A surface that mixes acidic, basic and nonpolar side chains poses an awkward problem for an antibody: buried charges need partners to replace the water they lose, while greasy patches need a close fit. The target here, a bacterial response regulator transcription factor or one domain of it, offered such a surface. No laboratory measurements were made, so every structure and outcome was a computed prediction.

Target sequence: RAAEARQRISCLSLREREVLDRLAEGCSNKAIARDLEISPRTVEIHRMKMMGKLGARHAAEAVRLRIEATGLGDVA

Starting antibody Fv: VH: QVQLVQSGSELKKPGASVKVSCKASEYDITDYRMNWVKQAPGQGFEWMGWINPDLGLITYAQGFTGRFVFSLDTSVSTAYLQISSLKAEDTATYYCANLGVPGGAYWGQGTTVTVSS VL: DVVMTQTPPSLPVNPGEPASISCRSSQSVLDRNGLSYLHWYLQKPGQSPQLLIYKASNRFSGVPDRFSGSGSGTDFTLKISWVEAEDVGVYFCSQLGLATTTFGGGTKLEIK

Numbering runs sequentially along each chain rather than by an antibody scheme. Binder residues are labelled heavy or light, and all others belong to the target.

In the starting model, heavy Asp28 and Asp31 paired with the target's Lys30, heavy Arg33 hydrogen-bonded to the backbone of Ala24 and Glu25, and heavy Leu55 and Leu57 covered Val63. Light Leu98 rested against Ala24, Glu25, Arg66 and Thr70. Each mutant was built from the working design, the best one so far, and compared with it.

The first mutation, heavy Y32V in CDR-H1, replaced a tyrosine lying against the target's Cys27 and Ala31. Its predicted effect on target engagement was a large reduction, and the starting design was kept. The mutant could not be placed reliably on the target, so its contacts were unknown. Valine may have been too short to fill the ring's space.

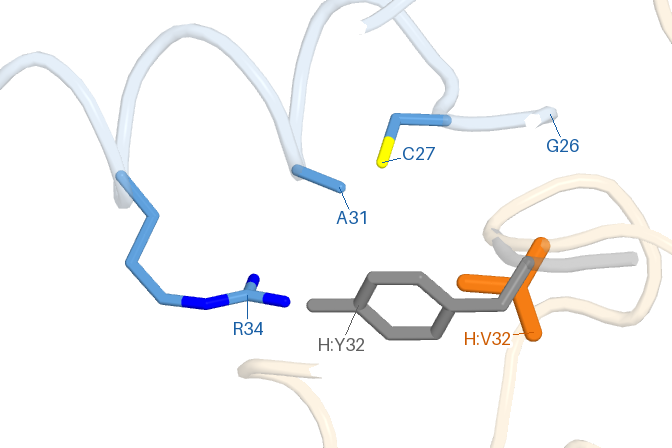
Heavy Y32V near target Cys27, Ala31 and Arg34, with the old side chain gray, the new one orange and target residues blue. Throughout, dashed lines are the polar contacts of just the one model drawn; the text goes by what most predictions agree on, which may be fewer bonds.

Light R32Y, in CDR-L1, removed an arginine that formed a salt bridge with the target's Glu25 but also pressed against the like-charged Arg22. The mutation was predicted to favor complex formation, and this mutant became the working design. The pose shifted, and the tyrosine lay against Arg6, Arg17 and Ala69, hydrogen-bonding to Arg17. New salt bridges joined light Asp31 to Arg66, light Lys55 to Glu25, and heavy Asp54 to Arg47. Removing a positive charge from an arginine-rich neighborhood probably allowed this arrangement.

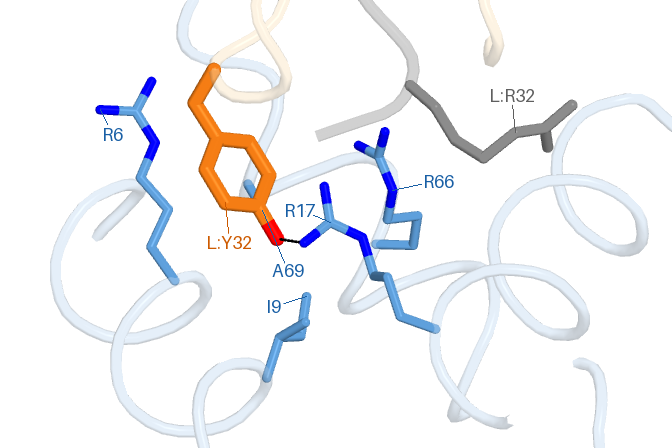
Light R32Y near target Arg6, Arg17 and Ala69, with the old binder laid onto the new pose.

Next door, light N33W replaced an asparagine that only grazed the target's Arg17, Asp21 and Arg66. In the model, this variant seemed to bind less strongly than the working design and was dropped. The indole reached Arg6, Ile9, Arg17 and Ala69, but the pose moved again. Light Asp31 lost its salt bridge to Arg66, and light Tyr32 left Arg6 and Ala69. The bulky ring apparently gained contacts at its neighbors' expense.

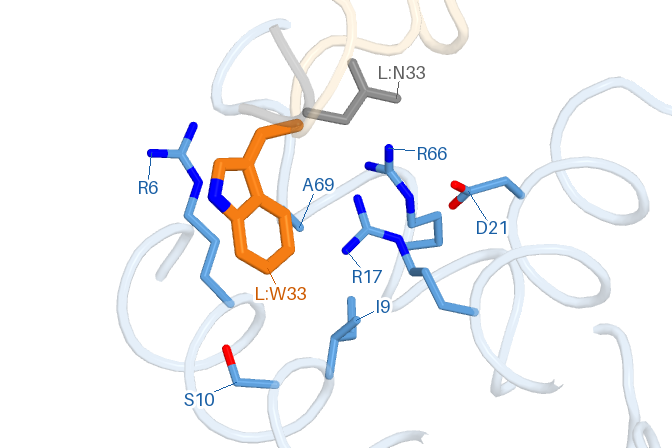
Light N33W near target Arg6, Ile9, Arg17, Arg66 and Ala69.

Heavy V101N put an amide in place of a CDR-H3 valine that brushed the target's Glu25. Predicted binding held about steady, and valine stayed. Asparagine touched Glu25 just as lightly, suggesting that neither side chain contributed much.

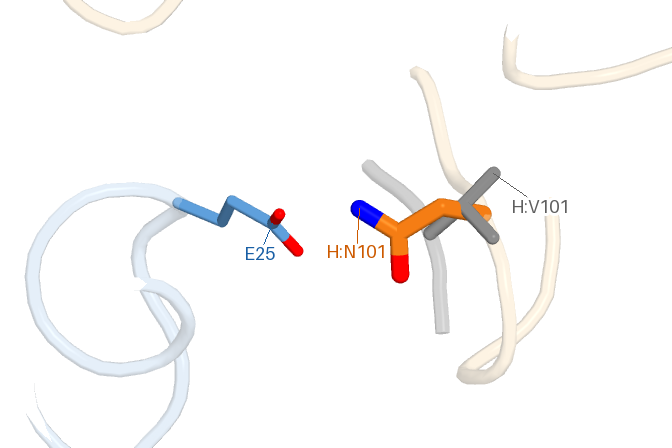
Heavy V101N beside target Glu25.

Heavy I58W enlarged a CDR-H2 residue that had no consistent contact with the target. Grafting it onto the working design improved the modelled grip, and it was carried forward. Tryptophan lay against the target's C-terminal Ala76, and the two backbones hydrogen-bonded. Heavy Trp50 met Val75, heavy Leu57 regained Val63, and light Ala99 moved from Ile67 to Gly73, although heavy Asp54 lost its salt bridge to Arg47. The broad ring plausibly gave the target's tail a surface to settle on.

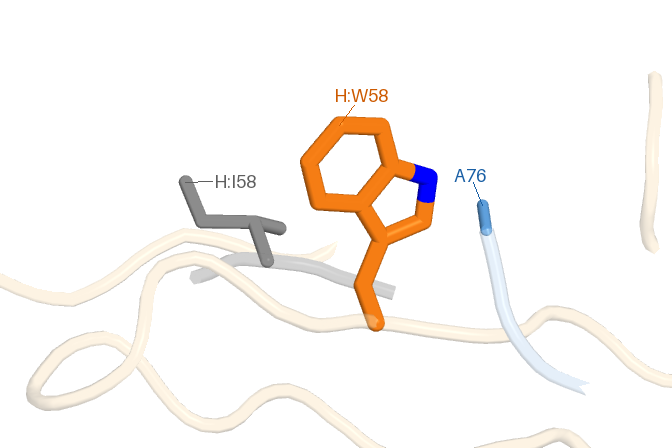
Heavy I58W beside target Ala76.

Light A99I, in CDR-L3, added bulk to the alanine now touching the target's Gly73. The computed call was that binding went down, so alanine stayed. Isoleucine reached Ile67 and Asp74, but heavy Trp58 lost its backbone bond to Ala76, heavy Trp50 lost Val75, and heavy Leu57 lost Val63. The branched side chain probably pushed the tail out of place.

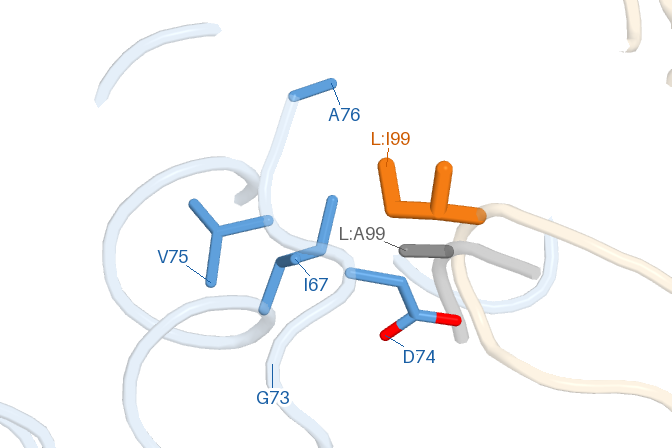
Light A99I near target Ile67 and the tail from Gly73 to Ala76.

Light Y32T shrank the tyrosine that contacted the target's Arg6, Arg17 and Ala69. Predicted engagement improved, and this mutant became the working design. Threonine gave up Ala69 but still touched Arg6 and hydrogen-bonded to Arg17. Light Asp31 gained a salt bridge with Arg17, and light Asn33 a hydrogen bond to Asp21. A smaller neutral side chain that kept a hydroxyl seemed to let the neighboring residues reach their partners.

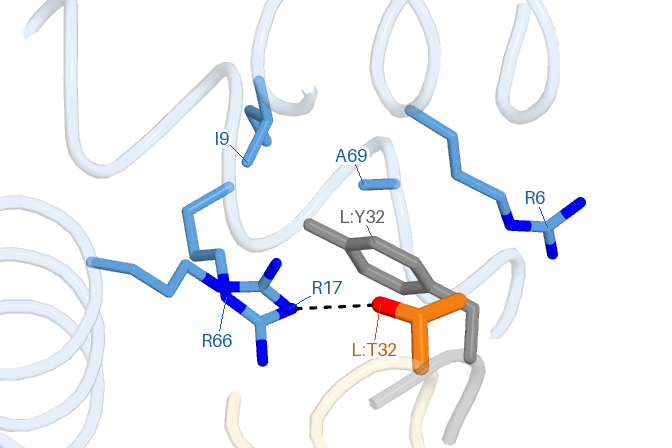
Light Y32T near target Arg6, Arg17 and Ala69.

Heavy W58L exchanged the tryptophan at the target's Ala76 for leucine. According to the prediction, this disfavored complex formation, and tryptophan was retained. Leucine hardly reached Ala76, and the backbone hydrogen bond was gone. Since isoleucine had not held the tail either, hydrophobicity alone appeared insufficient without the ring's size and flat face.

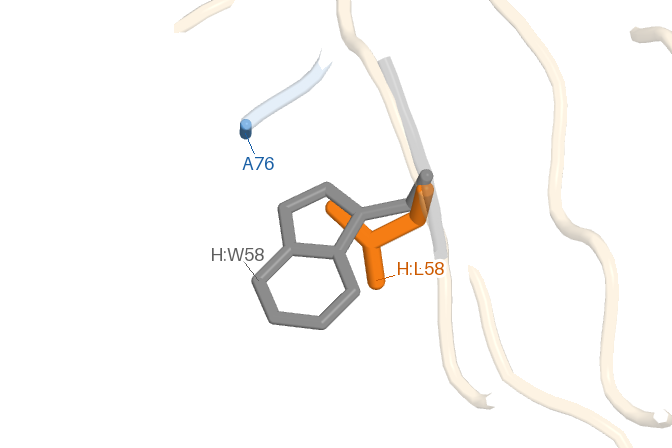
Heavy W58L beside target Ala76.

Light T100Y placed a ring in CDR-L3, where threonine had skimmed the target's Leu72. The variant was expected to bind about as strongly as the working design and was not adopted. Tyrosine did settle against Leu72, but that contact was perhaps too peripheral to matter.

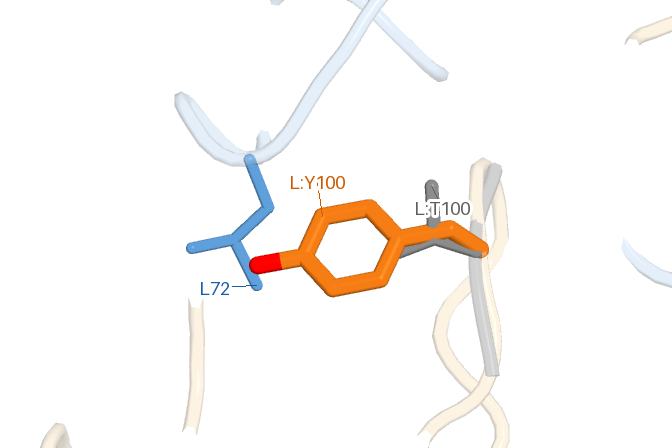
Light T100Y beside target Leu72.

Light N33K substituted lysine for the asparagine that now hydrogen-bonded to the target's Asp21. The computed verdict was weaker binding, so asparagine stayed. Lysine formed no salt bridge with Asp21 and only skirted Arg17 and Arg66. Light Asp31 lost its bridge to Arg17, and light Thr32 lost Arg6 and Arg17. As with tryptophan, a larger residue seemed to disturb the loop, this time with charge repulsion as a possible added cost.

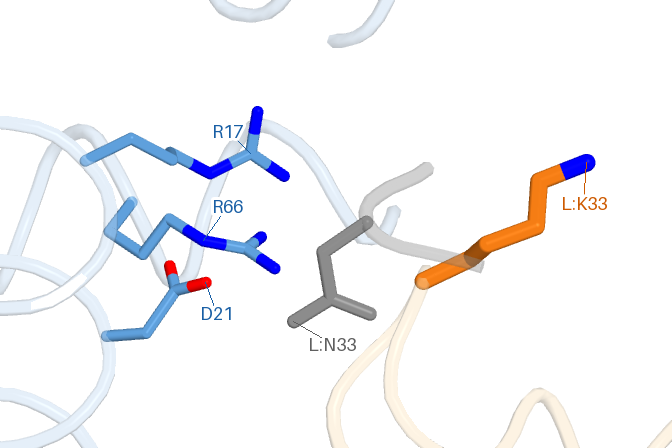
Light N33K near target Arg17, Asp21 and Arg66.

Heavy N52T altered a CDR-H2 asparagine in faint contact with the target's Leu23 and Gly26. Introducing it greatly loosened the predicted grip, and it was discarded. Threonine still brushed Gly26, but heavy Arg33 no longer lay against that glycine, and the light chain lost its Asp31 link to Arg17 and its Asn33 link to Asp21. The asparagine's own contacts did not explain so large an effect, though it may have supported the surrounding loops.

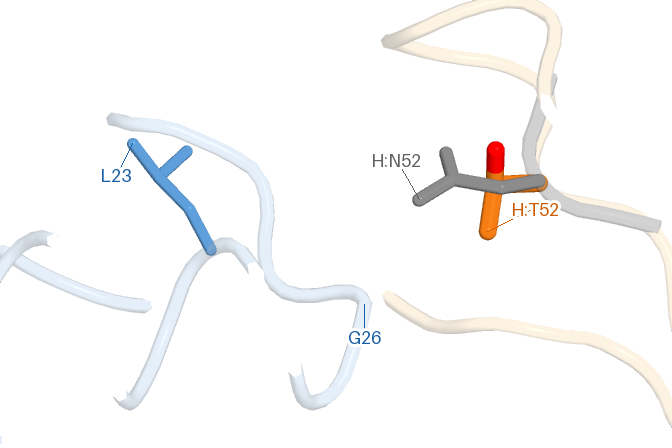
Heavy N52T near target Leu23 and Gly26.

Heavy D54E lengthened by one carbon a CDR-H2 aspartate resting on the target's Ser28. Binding was predicted to fall, and aspartate was kept. Glutamate retained Ser28 and added a salt bridge to Arg47, so the contacts offered no explanation. An exposed ion pair may simply not repay the cost of restraining a longer side chain.

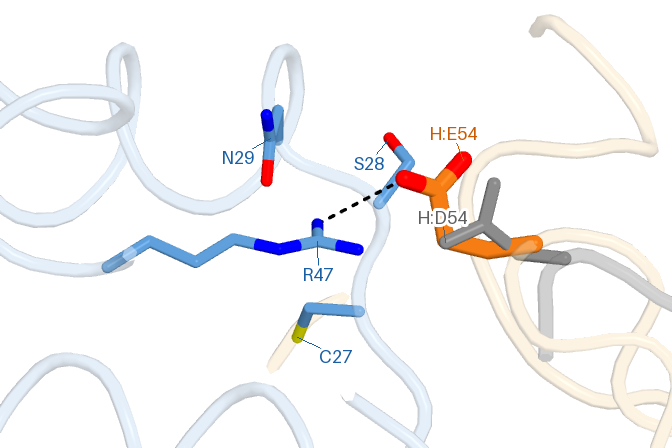
Heavy D54E near target Ser28 and Arg47.

Light T32R restored the original arginine in place of the threonine contacting the target's Arg6 and Arg17. Modelled engagement was reduced relative to the working design, which kept threonine. The arginine's backbone hydrogen-bonded to Arg17 and Arg66, but light Asp31 lost its salt bridges to both, and light Asn33 lost its bond to Asp21. This again suggested that positive charge suited the position poorly.

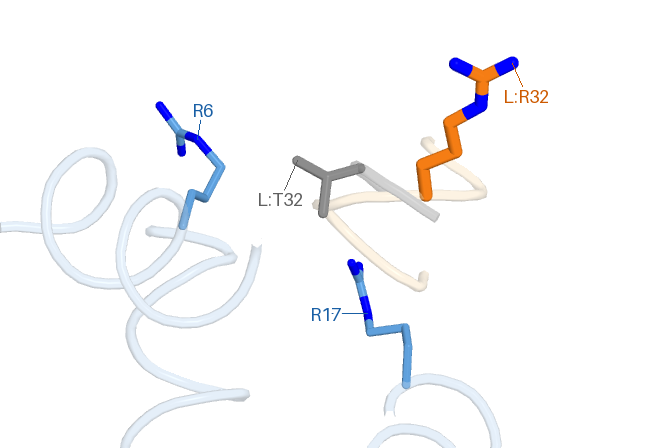
Light T32R near target Arg6 and Arg17.

Heavy V101N was tried again on the updated working design, where the valine still only brushed the target's Glu25. By prediction, it left complex formation essentially unaffected, and valine remained. Asparagine grazed Glu25 and Cys27 without forming a firm interaction, consistent with a marginal position.

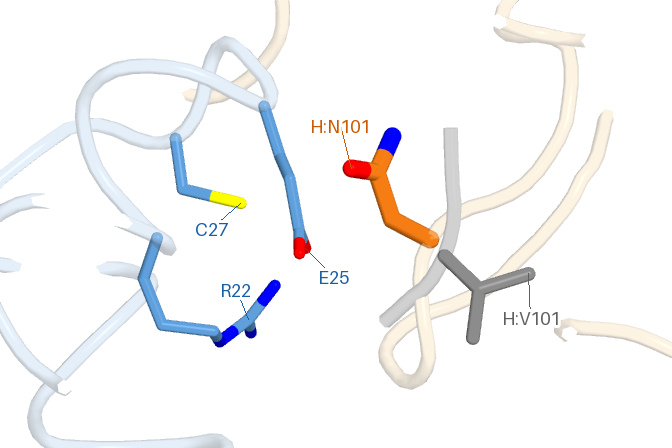
Heavy V101N near target Arg22, Glu25 and Cys27.

Heavy P102F replaced the CDR-H3 proline lying against the target's Cys27 and Asp35. This variant appeared in the model to bind less strongly and was set aside. Phenylalanine kept those contacts and added Arg22 and Glu25, but light Tyr37 lost its packing against Glu25, and the light Asp31 and Asn33 links to Arg17 and Asp21 broke. The ring may have crowded the light chain, or the loop may have needed proline's rigidity.

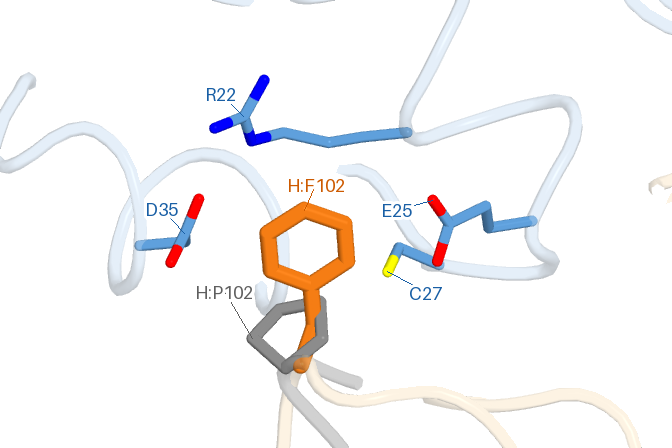
Heavy P102F near target Arg22, Glu25, Cys27 and Asp35.

Heavy Y32N put a small polar residue in place of the tyrosine that covered the target's Cys27 and Ala31 and by now hydrogen-bonded to Arg34. The computed verdict was much weaker binding, and tyrosine stayed. Asparagine turned to Gly26 and the backbone of Cys27, while heavy Asp28 lost its salt bridge to Lys30 and heavy Asp31 its backbone bond to Ser28. Together with the valine mutant, this suggested that the large ring held CDR-H1 in register.

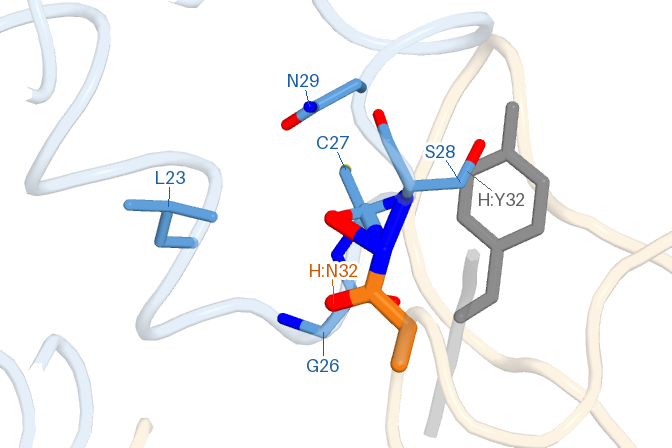
Heavy Y32N near target Gly26, Cys27 and Ser28, with the old binder laid onto the new pose.

Heavy R33W replaced the CDR-H1 arginine that lay across the target's Glu25 and Gly26 and hydrogen-bonded to the backbone of Ala24 and Gly26. The swap was predicted to loosen the grip sharply and was not kept. Tryptophan preserved the backbone pairing with Gly26 and touched Ala24 and Val63, but the bond to Ala24 vanished. Heavy Asp54, Leu55 and Trp58 also lost their interactions with Ser28, Val63 and Ala76, respectively. The rigid indole probably displaced CDR-H2 while failing to replace arginine's hydrogen bonding.

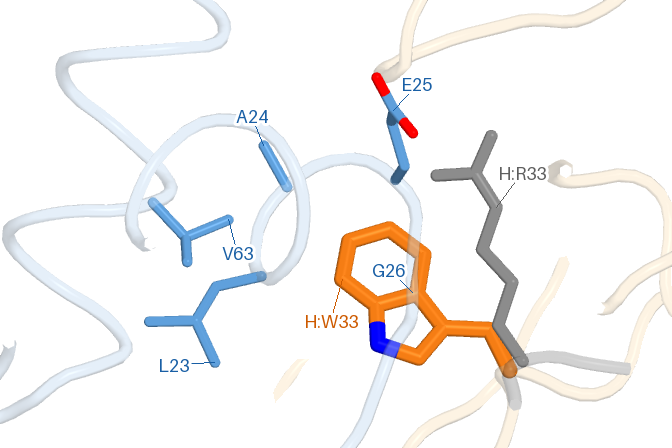
Heavy R33W near target Ala24, Glu25, Gly26 and Val63.

The best design overall carried heavy I58W and light R32T, the latter reached by way of tyrosine. It was predicted to bind far better than the starting antibody, although confidence in its modelled interface was only moderate.

Final design: VH: QVQLVQSGSELKKPGASVKVSCKASEYDITDYRMNWVKQAPGQGFEWMGWINPDLGLWTYAQGFTGRFVFSLDTSVSTAYLQISSLKAEDTATYYCANLGVPGGAYWGQGTTVTVSS VL: DVVMTQTPPSLPVNPGEPASISCRSSQSVLDTNGLSYLHWYLQKPGQSPQLLIYKASNRFSGVPDRFSGSGSGTDFTLKISWVEAEDVGVYFCSQLGLATTTFGGGTKLEIK

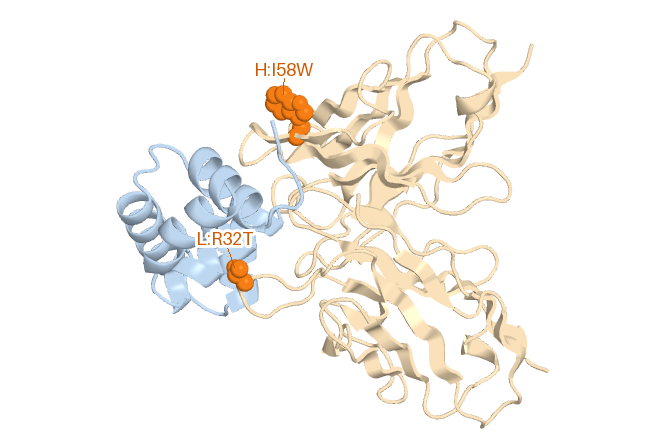
The whole final complex, with the target pale blue, the binder pale orange and side chains that differ from the start as orange spheres.

Against this target, the predictions favored a heavy-chain anchor on the stretch from Ala24 to Arg34: an aromatic ring at heavy 32, arginine at heavy 33 to bond with the backbone, and acidic residues at heavy 28 and 31 facing Lys30 and Arg34. They also preferred heavy Asn52, Asp54 and Pro102 to the alternatives tried. The target's tail was best served by tryptophan at heavy 58 and a small residue at light 99. Around Arg17, Asp21 and Arg66, the models favored a compact polar loop of light Asp31, Thr32 and Asn33, while heavy 101 and light 100 tolerated the changes tested.

The predictions argued against positive charge at light 32 or 33, against shrinking the rings at heavy 32 and 58, and against bulk that gained local contacts while dislodging its neighbors.